Student: The target is enterobactin synthase component D.

Target sequence: MIEALFPDGAIALVASEAMWEGSLFPEEAACIERAAAKRRREFTAGRLCAREALARLGVPPAPLLPNSDRTPRWPEGVVGSISHCGGYCGAVVARCQHFAGLGLDAEVAAPLDPKLVSRICRPSELARMADCAPPPGTSWEKLVFSAKESTYKCYYPLTRTFLGFHDVEIAFSPAESSFTATVVRDAVPAAAGTRNFSGRFACDGARVFTGVALAAPAGTQNSV

Starting minibinder sequence: MNELIKEIYENDPDEFILARRALLKAYVNGDRDDEYIDELEITDEELEEAIEEFVEKDLFDII

Structure prediction before any mutation:
Amino acid sequence: MIEALFPDGAIALVASEAMWEGSLFPEEAACIERAAAKRRREFTAGRLCAREALARLGVPPAPLLPNSDRTPRWPEGVVGSISHCGGYCGAVVARCQHFAGLGLDAEVAAPLDPKLVSRICRPSELARMADCAPPPGTSWEKLVFSAKESTYKCYYPLTRTFLGFHDVEIAFSPAESSFTATVVRDAVPAAAGTRNFSGRFACDGARVFTGVALAAPAGTQNSV
Amino acid sequence: MNELIKEIYENDPDEFILARRALLKAYVNGDRDDEYIDELEITDEELEEAIEEFVEKDLFDII
């Protein structure tokens, strides 16, 4: 399912059952030595899933440690994203020559808690979807949340800048299962020369998924 | 509000943004699968209280 969220050249995988019970590198295991059993299994699934995706990209296995900001420390020349959601784990990776950034998000499909709606959604986002039924078992508000999470995951590594939920405008195209995300706060930097992101969404009845991929810019040395 | 979260809010705005994002993700998904959540050792009750407080304070920008 999540492989359809990303263009060719990105490798997206869902963690297999075996990956939840697999072995970590010692350096990785040290990072979660004090974590509860549930967290240890989810960390393990994420790292093994990412490593399998990297292997399919031709990247040899190595420890995938967290950075100080808790993002994964991807190998040189790689961009990626990992997402967990209640017994689900997915990862996406690509070469930085093809993609400047990737974002993956998985959420429980149940509609967004109404008390969060005004904090996460812009009124314009909701008004645009007022006459359109959401995918079964979820809400457009939940999909807005997920789209903003995947957009942020793509944006942050490029800019090192935090985004609030109202700093981004999501516009869905339901017939294509796609969306655009626009960073609307002028004070924050553009990511790789753009404030505009394209993404796709999917739902499987239990969960919703969003994926954002930003193509790599033209080389820094323009052709003369 | 959890005393650790309150301390972060008062002393480290960037760290607070990360904590708020992690707590919101945990609340929305109903699970605690974030490395940052493990560091906080927050209970389900404390998570609910933190989210209620974030909602009550209109001035907080949430991720």
């Amino acid at each position: 399912m999540i492989e359809a969220l990303f263009p060719d050249g990105a490798i997206a995988l869902v963690a297999s059952e075996a990956m939840w019970e697999g072995s970590l590198f010692p350096e990785e295991a040290a990072c979660i030595e004090r974590a509860a059993a549930k967290r240890r299994r989810e960390f393990t699934a994420g790292r093994l899933c990412a490593r399998e995706a990297l292997a399919r990209l031709g990247v040899p296995p190595a420890p995938l440690l967290p950075n100080s900001d808790r993002t994964p420390r991807w190998p040189e020349g790689v961009v990626g994203s990992i997402s967990h959601c209640g017994g689900y784990c997915g990862a996406v990776v690509a070469r930085c020559q093809h993609f400047a950034g990737l974002g993956l998000d998985a959420e429980v499909a149940a509609p967004l808690d109404p008390k969060l709606v005004s904090r996460i959604c812009r009124p314009s986002e909701l008004a645009r979807m007022a006459d359109c039924a959401p995918p079964p078992g979820t809400s457009w508000e939940k999909l807005v949340f997920s789209a903003k999470e995947s957009t942020y995951k793509c944006y942050y590594p490029l800019t090192r800048t935090f985004l609030g939920f109202h700093d981004v405008e999501i516009a869905f195209s339901p017939a294509e299962s796609s969306f655009t995300a626009t960073v609307v706060r002028d004070a924050v930097p553009a990511a790789a020369g753009t404030r505009n992101f394209s993404g796709r969404f999917a739902c499987d009845g239990a969960r919703v998924f969003t994926g954002v991929a930003l193509a790599a810019p033209a080389g820094t040395q323009n052709s003369v | 509000m959890n005393e650790l979260i309150k301390e972060i809010y008062e002393n480290d705005p960037d760290e607070f943004i990360l904590a708020r994002r992690a707590l919101l993700k945990a609340y929305v998904n109903g699970d605690r699968d974030d490395e940052y959540i493990d560091e906080l050792e927050i209970t389900d009750e404390e998570l609910e209280e933190a989210i209620e407080e974030f909602v009550e304070k209109d001035l907080f920008d949430i991720i």

Tutor: None of these binders has been made or tested, so every structure and outcome is a prediction.

Student: The first step is L24->E. The binder's L24, on helix 2, rests against the target's L116, F145 and F165. What happens?

Tutor: The swap is predicted to destabilize the complex severely, and the starting design remains our template, the best so far. No reliable binding arrangement emerges. The likely reason is that glutamate brings a charge into a greasy patch with nothing to compensate for its burial.

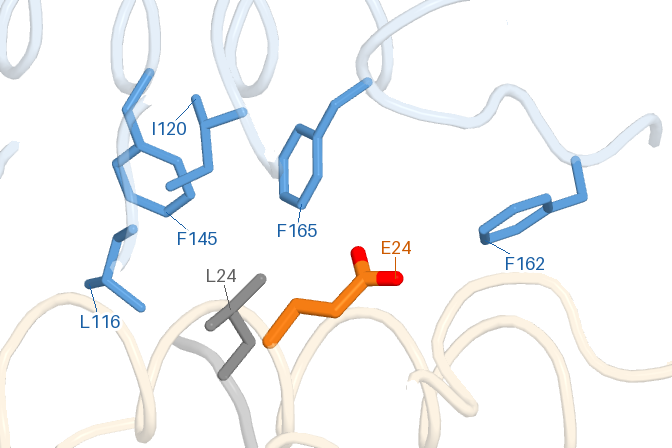
L24->E near target L116, I120, F145, F162 and F165, with the old side chain gray, the new one orange and target residues blue. In every panel, a dashed line is a polar contact in that particular model; only those that persist from model to model count as bonds in the text.

Student: Next come L18->I and V28->I together. On helix 2, L18 touches target F162, while V28 meets target L112, K142 and F145.

Tutor: The pair is expected to enhance affinity, and both enter the template. I18 keeps F162, and I28 lies against L112, L116 and F145, though binder D38 loses its salt bridge to target R39. The larger I28 may fill the hydrophobic patch better, but neither swap can be credited alone.

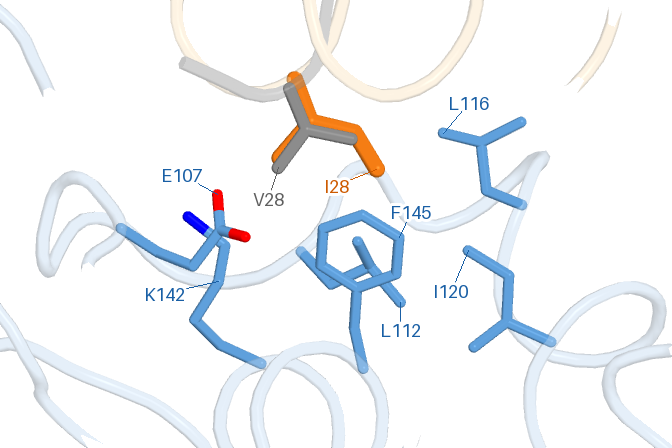
V28->I among target E107, L112, L116, I120, K142 and F145.

Student: What about D33->Q? This loop aspartate hydrogen-bonds to target H84 and sits against the similarly charged E42.

Tutor: Predicted binding is about unchanged, so the template stays. Q33 touches target K38 and E42, and its backbone hydrogen-bonds to R39. Relief from repulsion may offset the lost H84 bond.

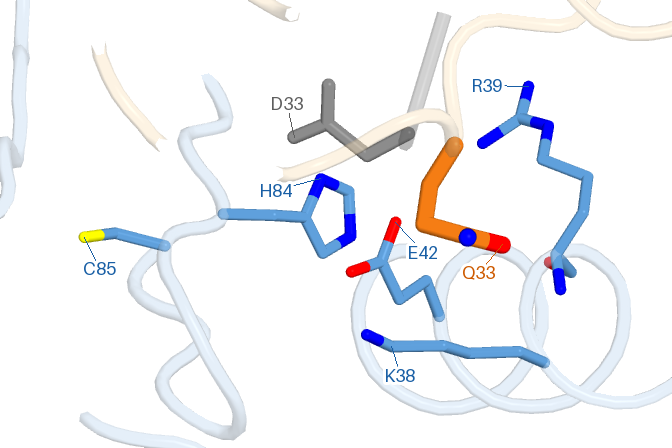
D33->Q beside target K38, R39, E42, H84 and C85.

Student: And E35->I with D58->H? E35, on helix 3, only grazes target C31, R39 and R70, and the loop residue D58 brushes target R119.

Tutor: This variant is predicted to bind far worse and is dropped. It has no dependable placement on the target. Both swaps remove negative charge near arginines, which could weaken attraction, but their effects cannot be separated.

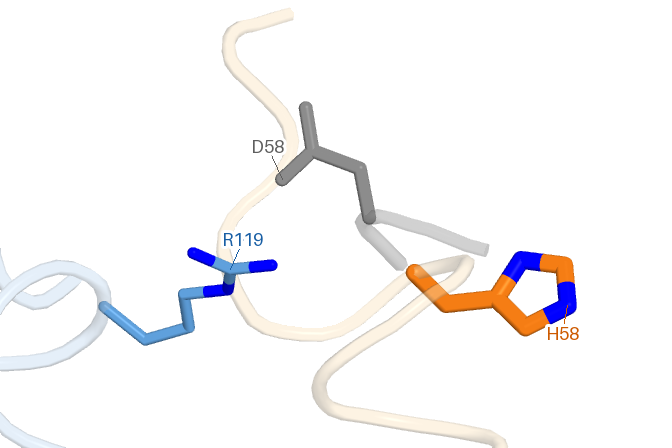
D58->H near target R119, with the variant laid onto the earlier design's pose.

Student: How does I51->L fare? I51, on helix 4, makes marginal contact with target K115 and L116.

Tutor: It scores far below the template. L51 has no lasting target contact, and binder Y27 stops packing against K115. Binder K25 also comes near the like-charged target K153, while D33 gains a salt bridge to target K38. Perhaps the different branching shifts how the binder's helices fit together.

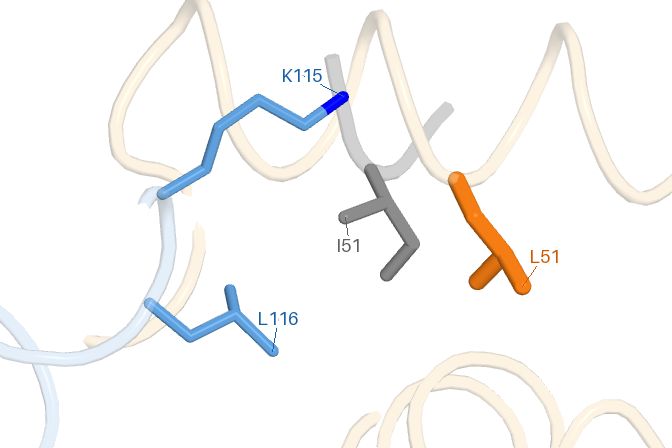
I51->L next to target K115 and L116.

Student: The next step combines R21->M and D31->R. R21, on helix 2, forms a salt bridge with target E149 and leans on Y152. D31, in a loop, pairs with target K38 near E42.

Tutor: Together they are expected to reduce affinity sharply, so neither is kept. The prediction settles on no clear pose. Methionine cannot replace the charge pairing with E149, and arginine could repel K38, so either swap might be responsible.

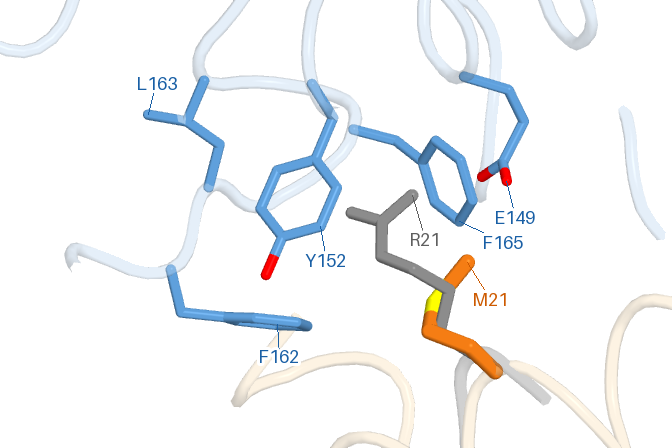
R21->M among target E149, Y152, F162, L163 and F165.

Student: What does Y27->T do? This helix 2 tyrosine hydrogen-bonds to target D113 and K115, and lies against them and L116.

Tutor: It is predicted to diminish binding greatly, leaving no trustworthy bound structure. Threonine has a hydroxyl too, but is probably too short to reach those partners or cover the surface that the ring does.

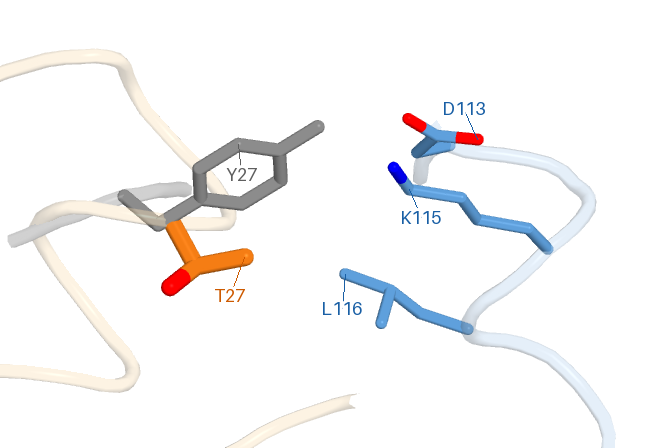
Y27->T beside target D113, K115 and L116.

Student: And D34->Y, in a loop where the aspartate just skims target R39?

Tutor: That is predicted to destabilize the complex badly, and the binder's position becomes uncertain. So faint a contact does not explain the loss. Aspartate may support the loop's shape or suit the positive charge nearby.

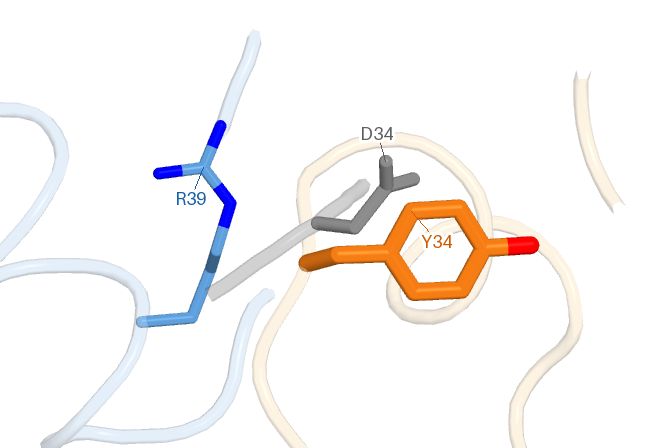
D34->Y near target R39.

Student: Now D58->P on its own. D58 still only brushes target R119.

Tutor: The variant is predicted to bind worse, so D58 stays. Proline brushes R119 too. Elsewhere, binder D14 leaves target F162 and binder K25 nears target K153, although new contacts form with target K38 and K115. Losing the negative charge or stiffening the loop could account for the decline.

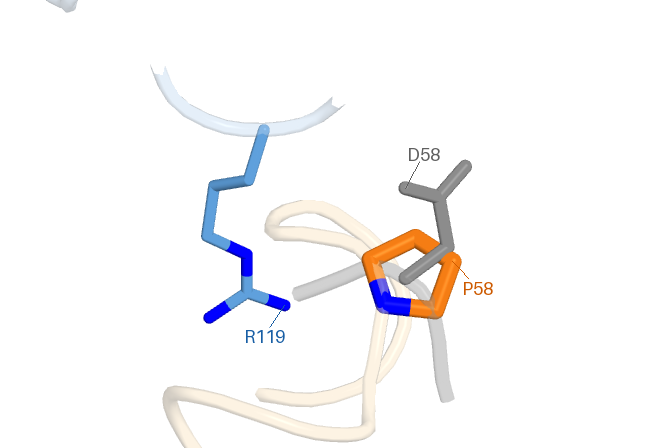
D58->P near target R119.

Student: What about L4->K? L4 is on helix 1, with no consistent target contact.

Tutor: It is predicted to boost binding and joins the template. K4 also stays off the target, but binder E35 gains a salt bridge to target R70, and binder D38 hydrogen-bonds to the backbone of target A36. The benefit is presumably indirect, perhaps through the seating of helix 3.

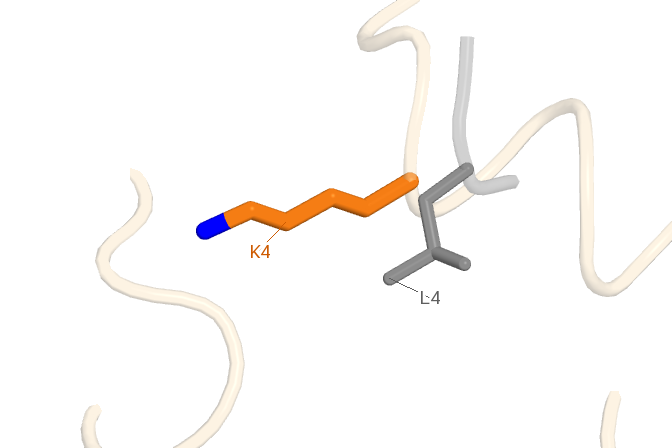
L4->K, with no target residue close enough to be drawn.

Student: Then K57->R, on helix 4, where the lysine has no regular partner on the target?

Tutor: It scores about level with the template and is not adopted. Arginine finds no partner either, although binder D33 is no longer close to the charge of target E42. Keeping the same charge away from the interface probably changes little.

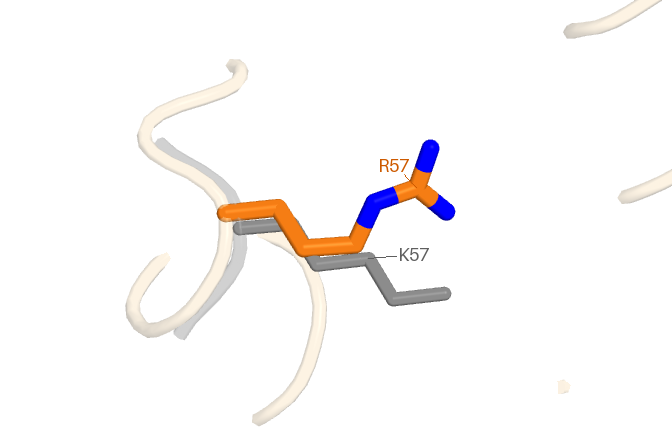
K57->R, with no target residue near enough to show.

Student: How about R32->Y? This loop arginine lightly touches target K38.

Tutor: It is expected to reduce affinity, so R32 stays. Y32 holds no target contact. Binder I63 and I62 gain contacts around target Y152, F162 and L163, but binder L24 loses target F145, and hydrogen bonds to the backbones of target G86 and A36 disappear. The gains at the tail apparently fail to cover those losses.

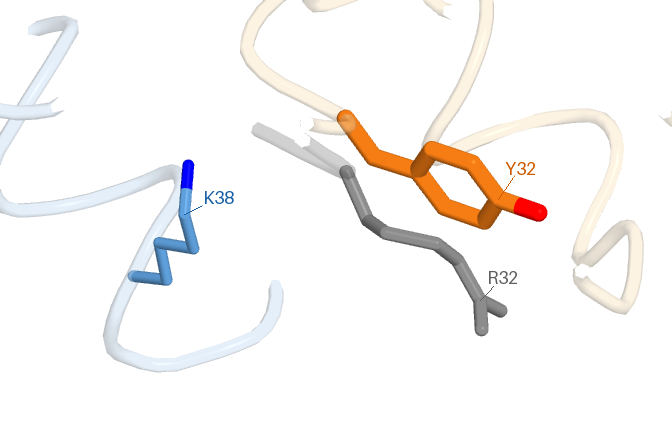
R32->Y near target K38.

Student: Next is I5->L, another helix 1 position that makes no sustained contact with the target.

Tutor: This swap is predicted to stabilize the complex and is carried forward. L5 remains off the interface, while binder R21 gains packing against target F165. A small adjustment within the binder may position helix 2 better.

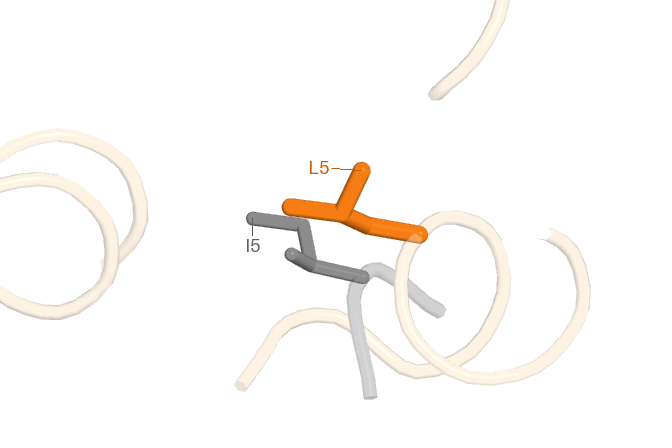
I5->L, with no target residue within drawing range.

Student: And L40->Y? L40, on helix 3, has no stable contact with the target either.

Tutor: The variant is predicted to bind better and becomes the template. Y40 makes no persistent contact itself. Binder D61 gains hydrogen bonds to target H166 and the backbone of F165, while binder F60 leaves target L116. Those new bonds may help, though the contacts do not show how tyrosine brings them about.

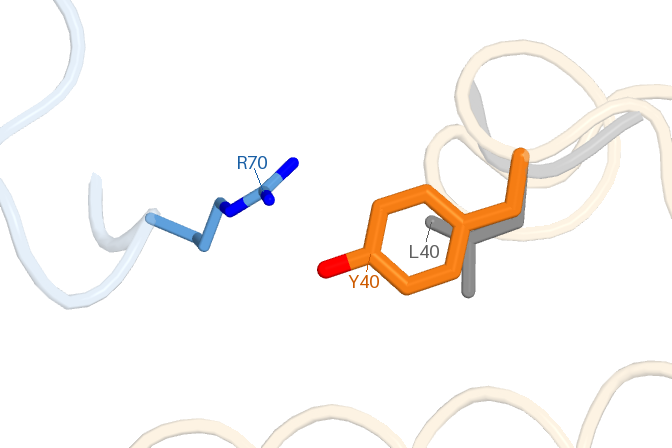
L40->Y with target R70.

Student: What happens with D33->Y and Y36->F together? D33 lies against target K38 and E42. Y36, on helix 3, rests on target R70 and hydrogen-bonds to it.

Tutor: The pair scores below the template and is set aside. Y33 touches only K38, and F36 keeps the R70 packing without the hydrogen bond. Binder D14 and I18 lose target F162, although binder F60 gains target L116 and I120. The missing hydroxyl is a plausible cost, but so is the bulky ring in the loop.

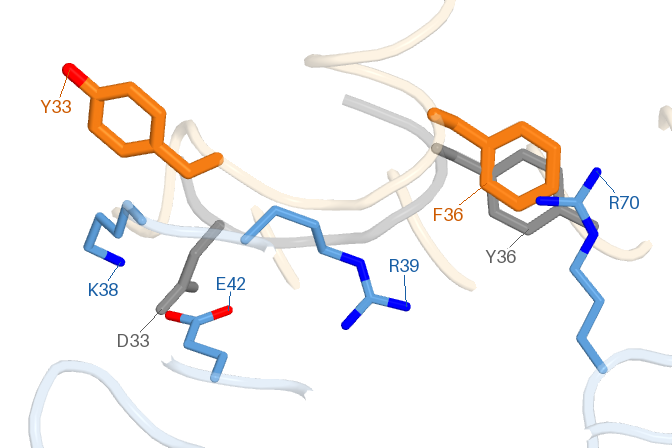
D33->Y and Y36->F near target K38, R39, E42 and R70.

Student: How does D38->S do? On helix 3, D38 touches target A35 and R39 and hydrogen-bonds to the backbone of A36.

Tutor: It is predicted to diminish binding steeply. Serine scarcely reaches A36. Binder R21 loses packing against target E149 and F165, and binder L24 loses target F145, despite added contacts at target E107 and K38. Aspartate may secure this edge in a way that also keeps helix 2 seated.

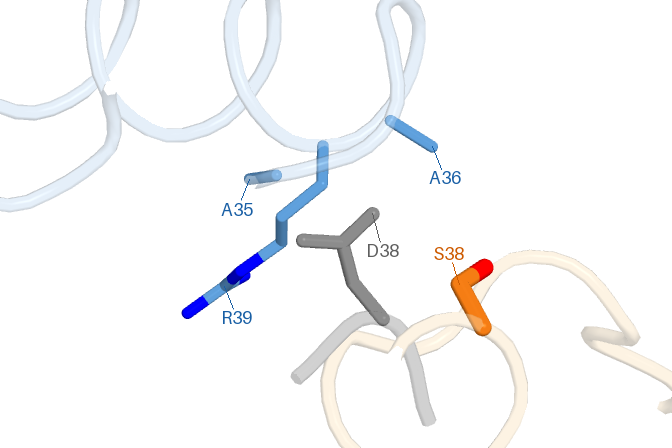
D38->S beside target A35, A36 and R39.

Student: And R21->V alone? R21 now lies against target E149, Y152 and F165, with a salt bridge to E149 and a hydrogen bond to the backbone of L163.

Tutor: It is expected to reduce affinity greatly. Valine hardly reaches E149, and neighbors on helix 2 suffer: L24 loses target F145, K25 its bond to target A106, and I28 target K142. The site seems to need arginine's length and charge, which also fits the earlier variant containing methionine.

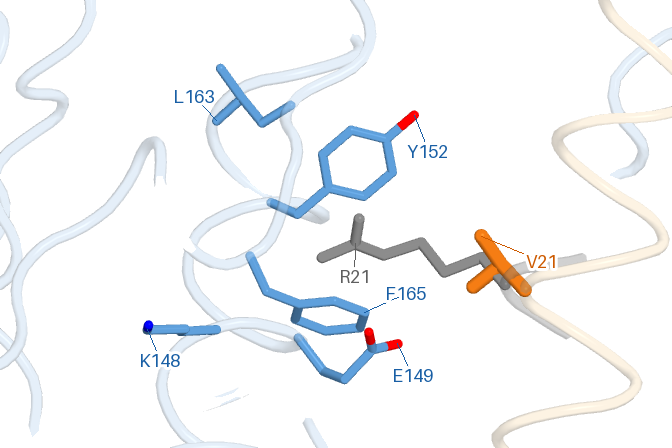
R21->V among target K148, E149, Y152, L163 and F165.

Student: Which design comes out best overall?

Tutor: The template carrying L4->K, I5->L, L18->I, V28->I and L40->Y. It is predicted to bind far better than the start, with a confidently modelled interface.

Final sequence: MNEKLKEIYENDPDEFIIARRALLKAYINGDRDDEYIDEYEITDEELEEAIEEFVEKDLFDII

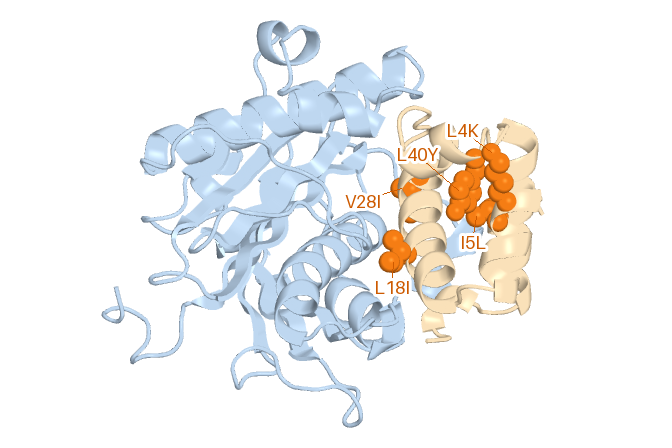
The whole final complex, with the target pale blue, the binder pale orange and side chains that differ from the start as orange spheres.

Student: So what does this target want from a binder?

Tutor: The predictions favor an interface centered on helix 2. They favor hydrophobic side chains at binder positions 24 and 28 for the patch formed by target L112, L116, F145 and F165, a long, positive R21 for target E149, and the ring and hydroxyl of Y27 for target D113 and K115. Binder K25 pairs with target D105 and E107, and binder I17 and I18 cover target F162, though no step isolates their contributions.

Around that center, the predictions favor acidic binder residues facing the target's positive side chains: E15, E35 and E39 at R70, E48 and E52 at K115, and D58 at R119. They also favor keeping binder D38 against target A36 and R39, and possibly the hydroxyl of Y36.

They disfavor a negative charge at 24, smaller side chains at 21, 27 or 38, tyrosine at loop positions 32 or 34, and proline at 58. Positions with little or no target contact matter too: the predictions favor K4, L5 and Y40, and at 51 they strongly favor isoleucine over even the closely related leucine.